# Minibinder mutations against a putative signal transduction protein from Kineococcus

Target sequence: MSGPTPDPALVPTSLPAAVEVLGRVSAALDDLPSHRPVAAKVIAEADDHLSDARSLGRTLSFDPALTARVLRLANSAYFGLSGRVSAPAFAVTVVGFSTVRSLAVSAMAGLDEVPEALEGFWERSVMTAVAAAELAPRLRAGAPDAFSVGLLARLGQALLVRCDPVEYPLLTAAAADREELLAAENRRYGVPHTRVSAEALAAWAFPDELSEAMAQVDRPGWAGPLATSVRLGLELAERALDPARTPRPADQLSSGHVRDAELDALRPGVVRTAGELVQLLTS

Starting binder: DDDDDERRRLQRALVEVIRMYLREIERKDRRERSSSSSSSSSSSSRKDRGEIKVLKRLLRYEEKALDN

All structures and binding effects here come from computation, not measurement.

## 1. Leu58 to His, Tyr61 to Gln

Applied to the starting binder, Leu58 to His with Tyr61 to Gln was predicted to be plainly detrimental to binding. No reliable complex emerged. In the binder's second helix, Leu58 had touched target Leu22, while Tyr61 lay against target Arg195, Ala198, Ser211, Glu212 and Ala215. Polar replacements probably suited these surfaces poorly, and the start remained the running best.

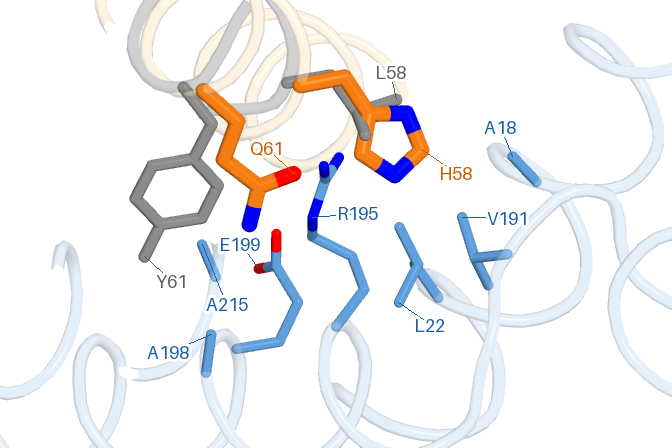
Leu58 to His and Tyr61 to Gln, overlaid on the earlier pose near target Leu22 and Ala198, with old side chains gray, new ones orange and target residues blue. Here and below, any dashes link polar atoms that lie close in one sampled model; the description keeps to bonds found in a majority of the models.

## 2. Asp3 to Val, Leu14 to Tyr

Introducing Asp3 to Val and Leu14 to Tyr plainly improved predicted binding. In the first helix, Tyr14 reached target Leu15 where leucine had made no lasting contact, plausibly covering more nonpolar surface. Position 3 stayed unengaged. The pose also shifted: binder Tyr61 gained a hydrogen bond to target Ser211, and binder Leu58 left target Leu22. Both mutations were kept.

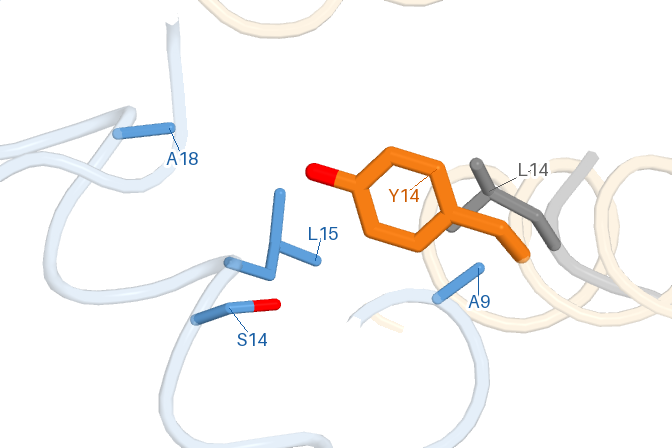
Leu14 to Tyr beside target Leu15 and Ala18.

## 3. Tyr14 to Trp, Tyr61 to Leu

With Tyr14 to Trp and Tyr61 to Leu, the complex was expected to form far less readily. It could not be modelled with confidence. Tryptophan may have been too bulky beside target Leu15, or leucine too small to replace the ring lying over target Ala198 and Ala215. Neither was retained.

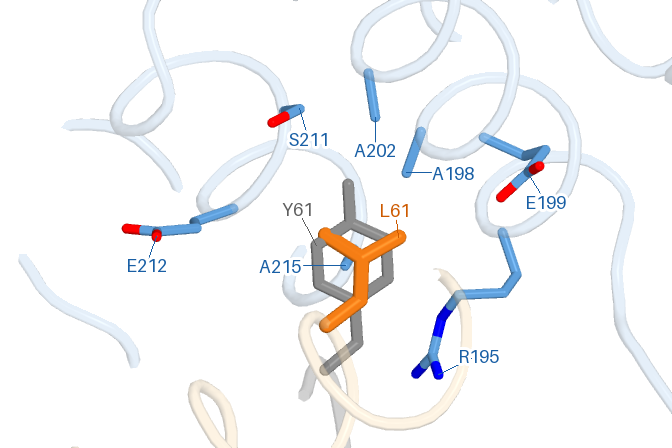
Tyr61 to Leu among target Arg195, Ala198, Ser211 and Ala215.

## 4. Asp2 to Ser, Tyr61 to Phe

For Asp2 to Ser with Tyr61 to Phe, the predicted change in binding was a clear increase. Phe61 preserved the ring's packing without the hydrogen bonds to target Ser211 and Gln216, suggesting that the ring mattered more than its hydroxyl. Position 2 stayed clear of the target. Binder Tyr21 gained contact with target Val19, and binder Asn68 hydrogen-bonded to target Gln216. This became the running best.

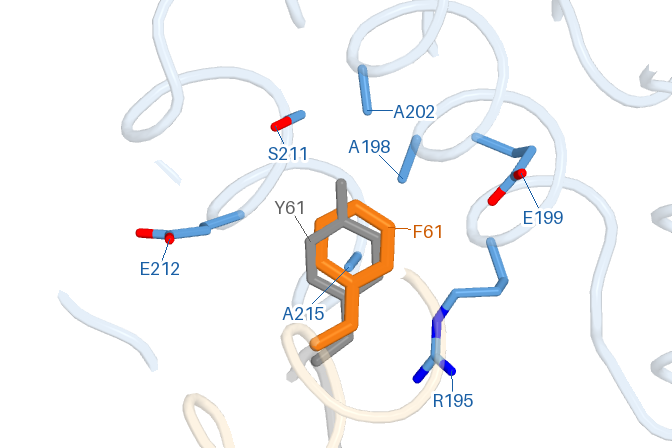
Tyr61 to Phe among target Arg195, Ala198, Glu212 and Ala215.

## 5. Arg7 to Lys, Val54 to Ile

The Arg7 to Lys, Val54 to Ile mutant was expected to bind about as well as the running best. Ile54 met target Leu22 as valine had, so the extra carbon was apparently tolerated. Lys7 traded arginine's contact with target Leu10 for a glancing one with target Pro220. The running best stood.

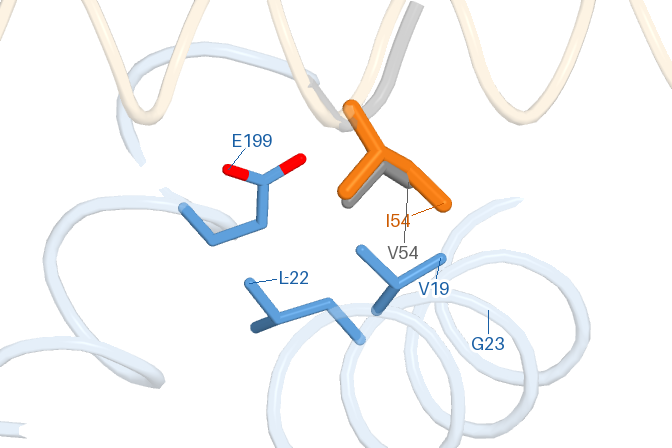
Val54 to Ile near target Val19 and Leu22.

## 6. Leu10 to Tyr, Arg60 to Ala, Ala65 to Trp

After Leu10 to Tyr, Arg60 to Ala and Ala65 to Trp, modelled binding moved plainly downward. Ala60 gave up the salt bridges to target Asp208 and Glu212, a likely cost. Trp65 added target Gln216 to alanine's contact with target Arg219, while Tyr10 lost leucine's faint touch on target Pro6. The mutant was dropped.

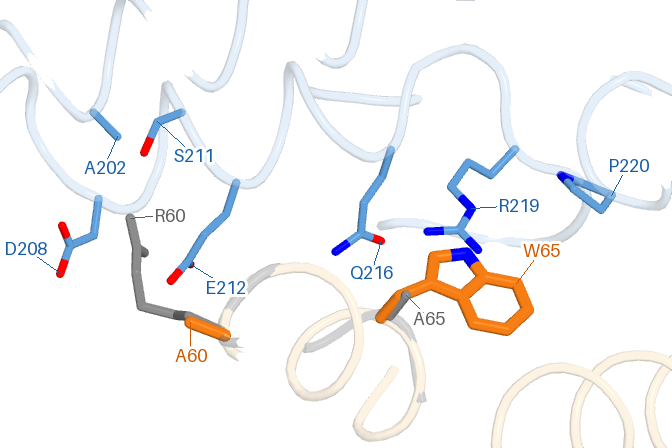
Arg60 to Ala and Ala65 to Trp near target Asp208, Glu212, Gln216 and Arg219.

## 7. Gln11 to His, Leu55 to Phe

Gln11 to His with Leu55 to Phe was predicted to be clearly unfavorable. His11 only grazed target Arg219, to which glutamine had hydrogen-bonded. Phe55 reached target Leu15 as well as Val19, but binder Tyr21 and Glu51 lost their contacts with that valine, perhaps crowded out by the ring. Neither mutation was kept.

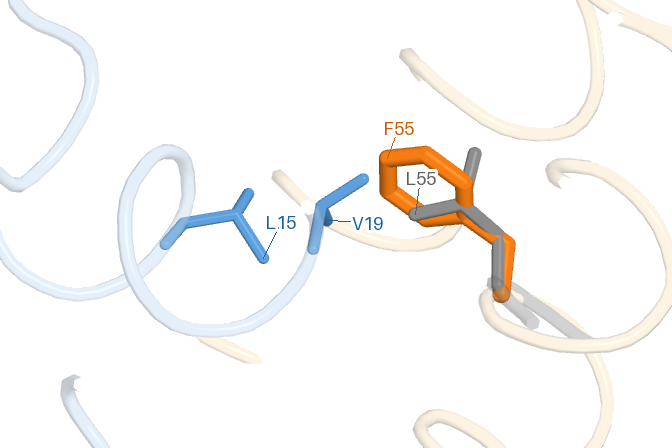
Leu55 to Phe beside target Leu15 and Val19.

## 8. Leu10 to Lys, Tyr14 to Arg, Arg60 to Ile

When introduced together, Leu10 to Lys, Tyr14 to Arg and Arg60 to Ile severely impaired predicted binding. The binder found no dependable placement. Arg14 put a charge where a ring had covered target Leu15, and Ile60 could not pair with target Asp208 or Glu212. Either might have outweighed the change at peripheral position 10. All were discarded.

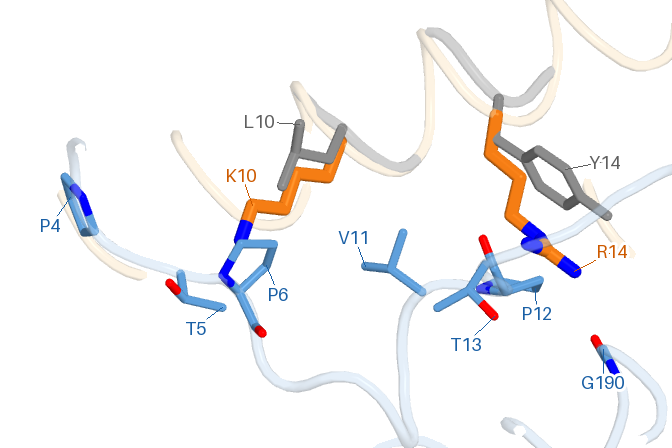
Leu10 to Lys and Tyr14 to Arg, overlaid on the earlier pose near target Pro6, Val11 and Pro12.

## 9. Tyr14 to Phe, Glu62 to Asp

With Tyr14 to Phe and Glu62 to Asp, the complex was predicted to form much less readily. Its geometry was uncertain. Glu62 had made salt bridges with target Arg195 and Arg219, which the shorter aspartate may have struggled to reach. Phe14 also lacked the hydroxyl of the tyrosine beside target Leu15. The running best was unchanged.

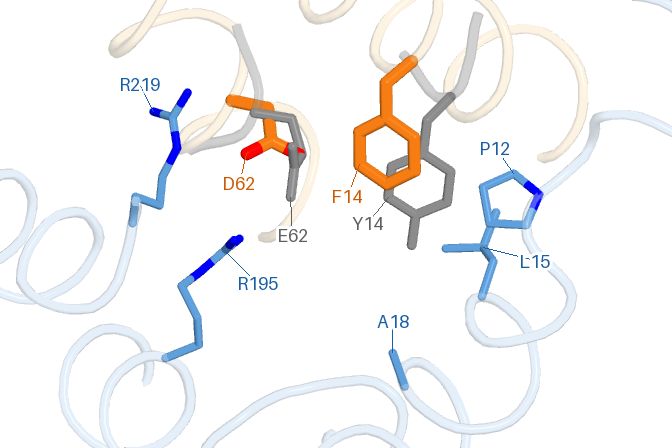
Tyr14 to Phe and Glu62 to Asp near target Leu15, Arg195 and Arg219.

## 10. Leu55 to Tyr, Arg57 to Lys

For Leu55 to Tyr with Arg57 to Lys, the computed change in binding was a large decrease. No trustworthy pose resulted. Lysine kept the charge with which Arg57 had paired with target Glu199. Suspicion therefore fell more on Tyr55, a second aromatic replacement for the leucine against target Val19, though it was not tested alone. Both were dropped.

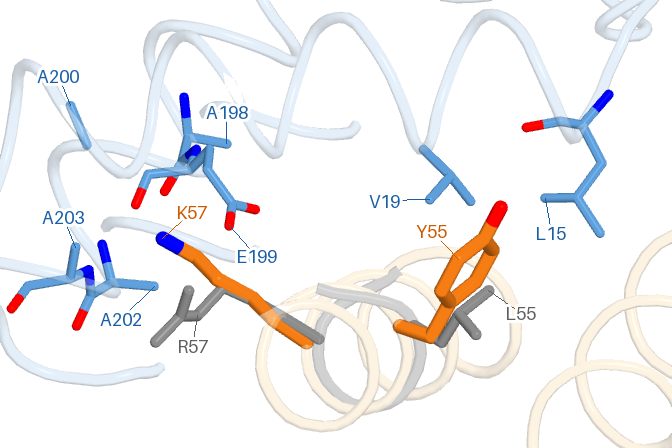
Leu55 to Tyr and Arg57 to Lys, overlaid on the earlier pose near target Val19 and Glu199.

## 11. Tyr14 to Phe, Glu62 to Ser

The Tyr14 to Phe, Glu62 to Ser mutant was expected to bind far less avidly than the running best. Its placement was unresolved. Serine removed the charge facing target Arg195 and Arg219. Because mutant 9 also carried Phe14, the loss of glutamate could not be separated from the loss of the tyrosine hydroxyl. Neither mutation went forward.

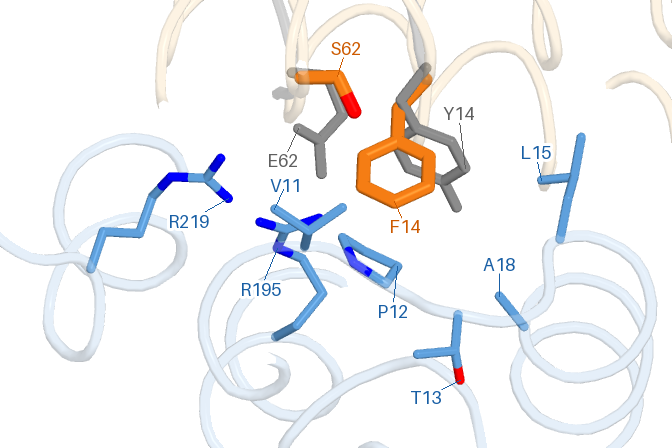
Tyr14 to Phe and Glu62 to Ser, overlaid on the earlier pose near target Leu15, Arg195 and Arg219.

## 12. Val54 to Arg, Arg57 to Ser

Following Val54 to Arg and Arg57 to Ser, modelled binding fell steeply. No convincing complex was obtained. Arg54 brought a long, charged side chain to the nonpolar contact with target Leu22, probably a poor match. Ser57 gave up the charge and reach that had engaged target Glu199 and Ala202. The mutant was set aside.

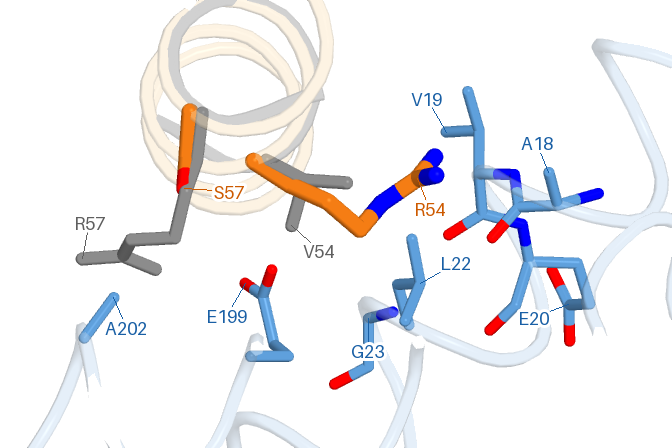
Val54 to Arg and Arg57 to Ser, overlaid on the earlier pose near target Leu22, Glu199 and Ala202.

## 13. Val54 to Ile, Arg57 to Asp

Val54 to Ile with Arg57 to Asp was predicted to be roughly neutral for binding. Ile54 again met target Leu22, while Asp57 replaced the salt bridge to target Glu199 with a close like charge. Binder Leu58 regained target Leu22, which may have compensated, and the backbone of binder Phe61 replaced Asn68 in hydrogen-bonding to target Gln216. The salt bridge thus seemed dispensable, but the running best stayed.

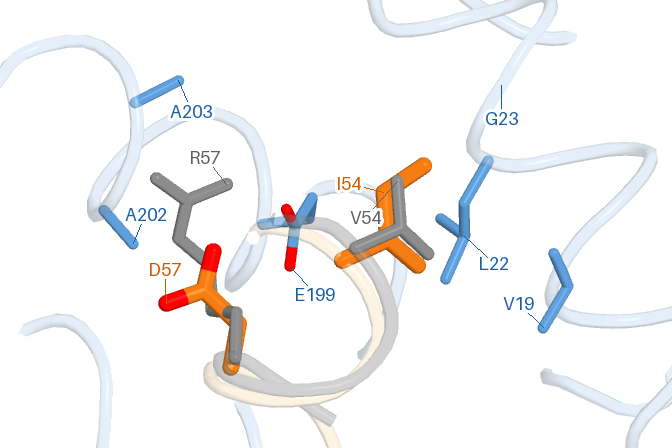
Val54 to Ile and Arg57 to Asp near target Leu22 and Glu199.

## 14. Gln11 to Thr, Ala13 to Pro

Introducing Gln11 to Thr and Ala13 to Pro clearly improved predicted binding. Thr11 maintained the hydrogen bond to target Arg219, and Pro13 brushed target Leu10, where alanine had made no stable contact. Binder Val3 now touched target Pro220, and binder Asp4 and Arg7 hydrogen-bonded to the backbone of target Trp222. Proline can bend a helix and may have repositioned this end, although neither mutation was isolated. Both were carried forward.

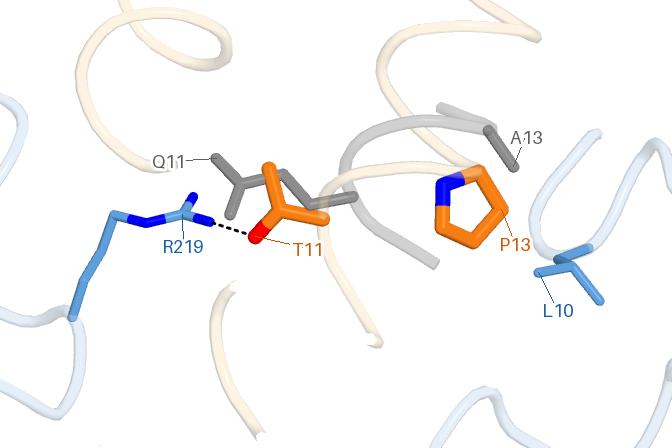
Gln11 to Thr and Ala13 to Pro beside target Arg219 and Leu10.

## 15. Arg57 to His, Ala65 to Ser, Asn68 to Leu

With Arg57 to His, Ala65 to Ser and Asn68 to Leu, the complex was expected to form distinctly more readily. His57 exchanged the salt bridge to target Glu199 for a hydrogen bond and still touched target Ala202. Ser65 swapped alanine's contact with target Arg219 for a hydrogen bond to target Gln216. At the binder's tail, Leu68 rested against target Gln216 as well as Ala223. Any of these could have contributed, and all were kept.

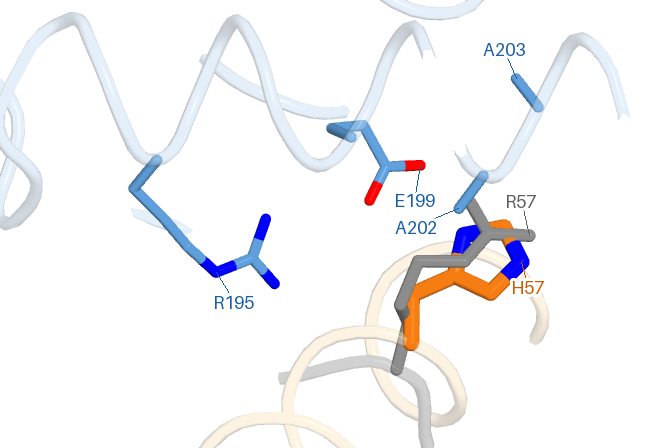
Arg57 to His beside target Glu199 and Ala202.

## The resulting design

Mutant 15 was the overall best, combining the mutations from mutants 2, 4, 14 and 15. It was predicted to bind far better than the start, with a confidently modelled interface.

Final binder: DSVDDERRRLTRPYVEVIRMYLREIERKDRRERSSSSSSSSSSSSRKDRGEIKVLKHLLRFEEKSLDL

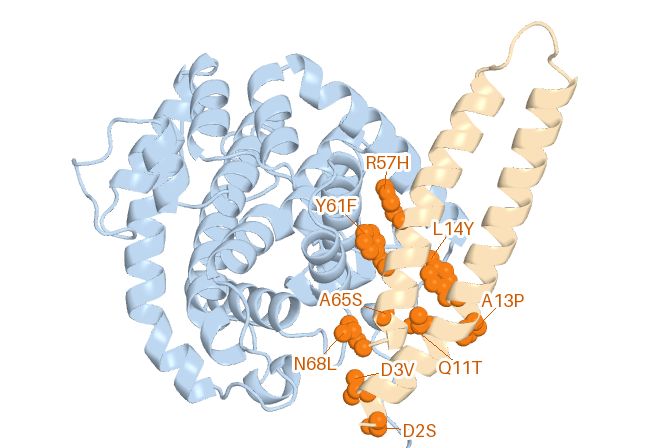
The final complex, with the target pale blue, the binder pale orange and side chains differing from the start as orange spheres.

## What the predictions favored

Mutations always came in groups, so these preferences are inferences.

The predictions favored nonpolar cover for target Leu15, Val19 and Leu22. Binder Tyr14, Val17, Ile18 and Tyr21 covered the first, Leu55 the second, and valine or isoleucine at 54 the third. Binder position 61 suited an aromatic ring over target Ala198 and Ala215, with phenylalanine sufficient.

Around this packing, they favored binder Arg60 facing target Asp208 and Glu212, and binder Glu62 with a hydrogen-bonding residue at 11 facing target Arg219. Binder position 57 was more permissive, ending as a histidine bonded to target Glu199. The ends added contacts: binder Val3, Asp4 and Arg7 engaged the target's Pro220–Trp222 loop, while binder Ser65 and Leu68 met target Gln216.

The binder changes to avoid, each seen only in mutants with weaker predicted binding, were replacing Tyr14, Arg60 or Glu62, putting arginine at 54 or an aromatic ring at 55, and removing the ring at 61.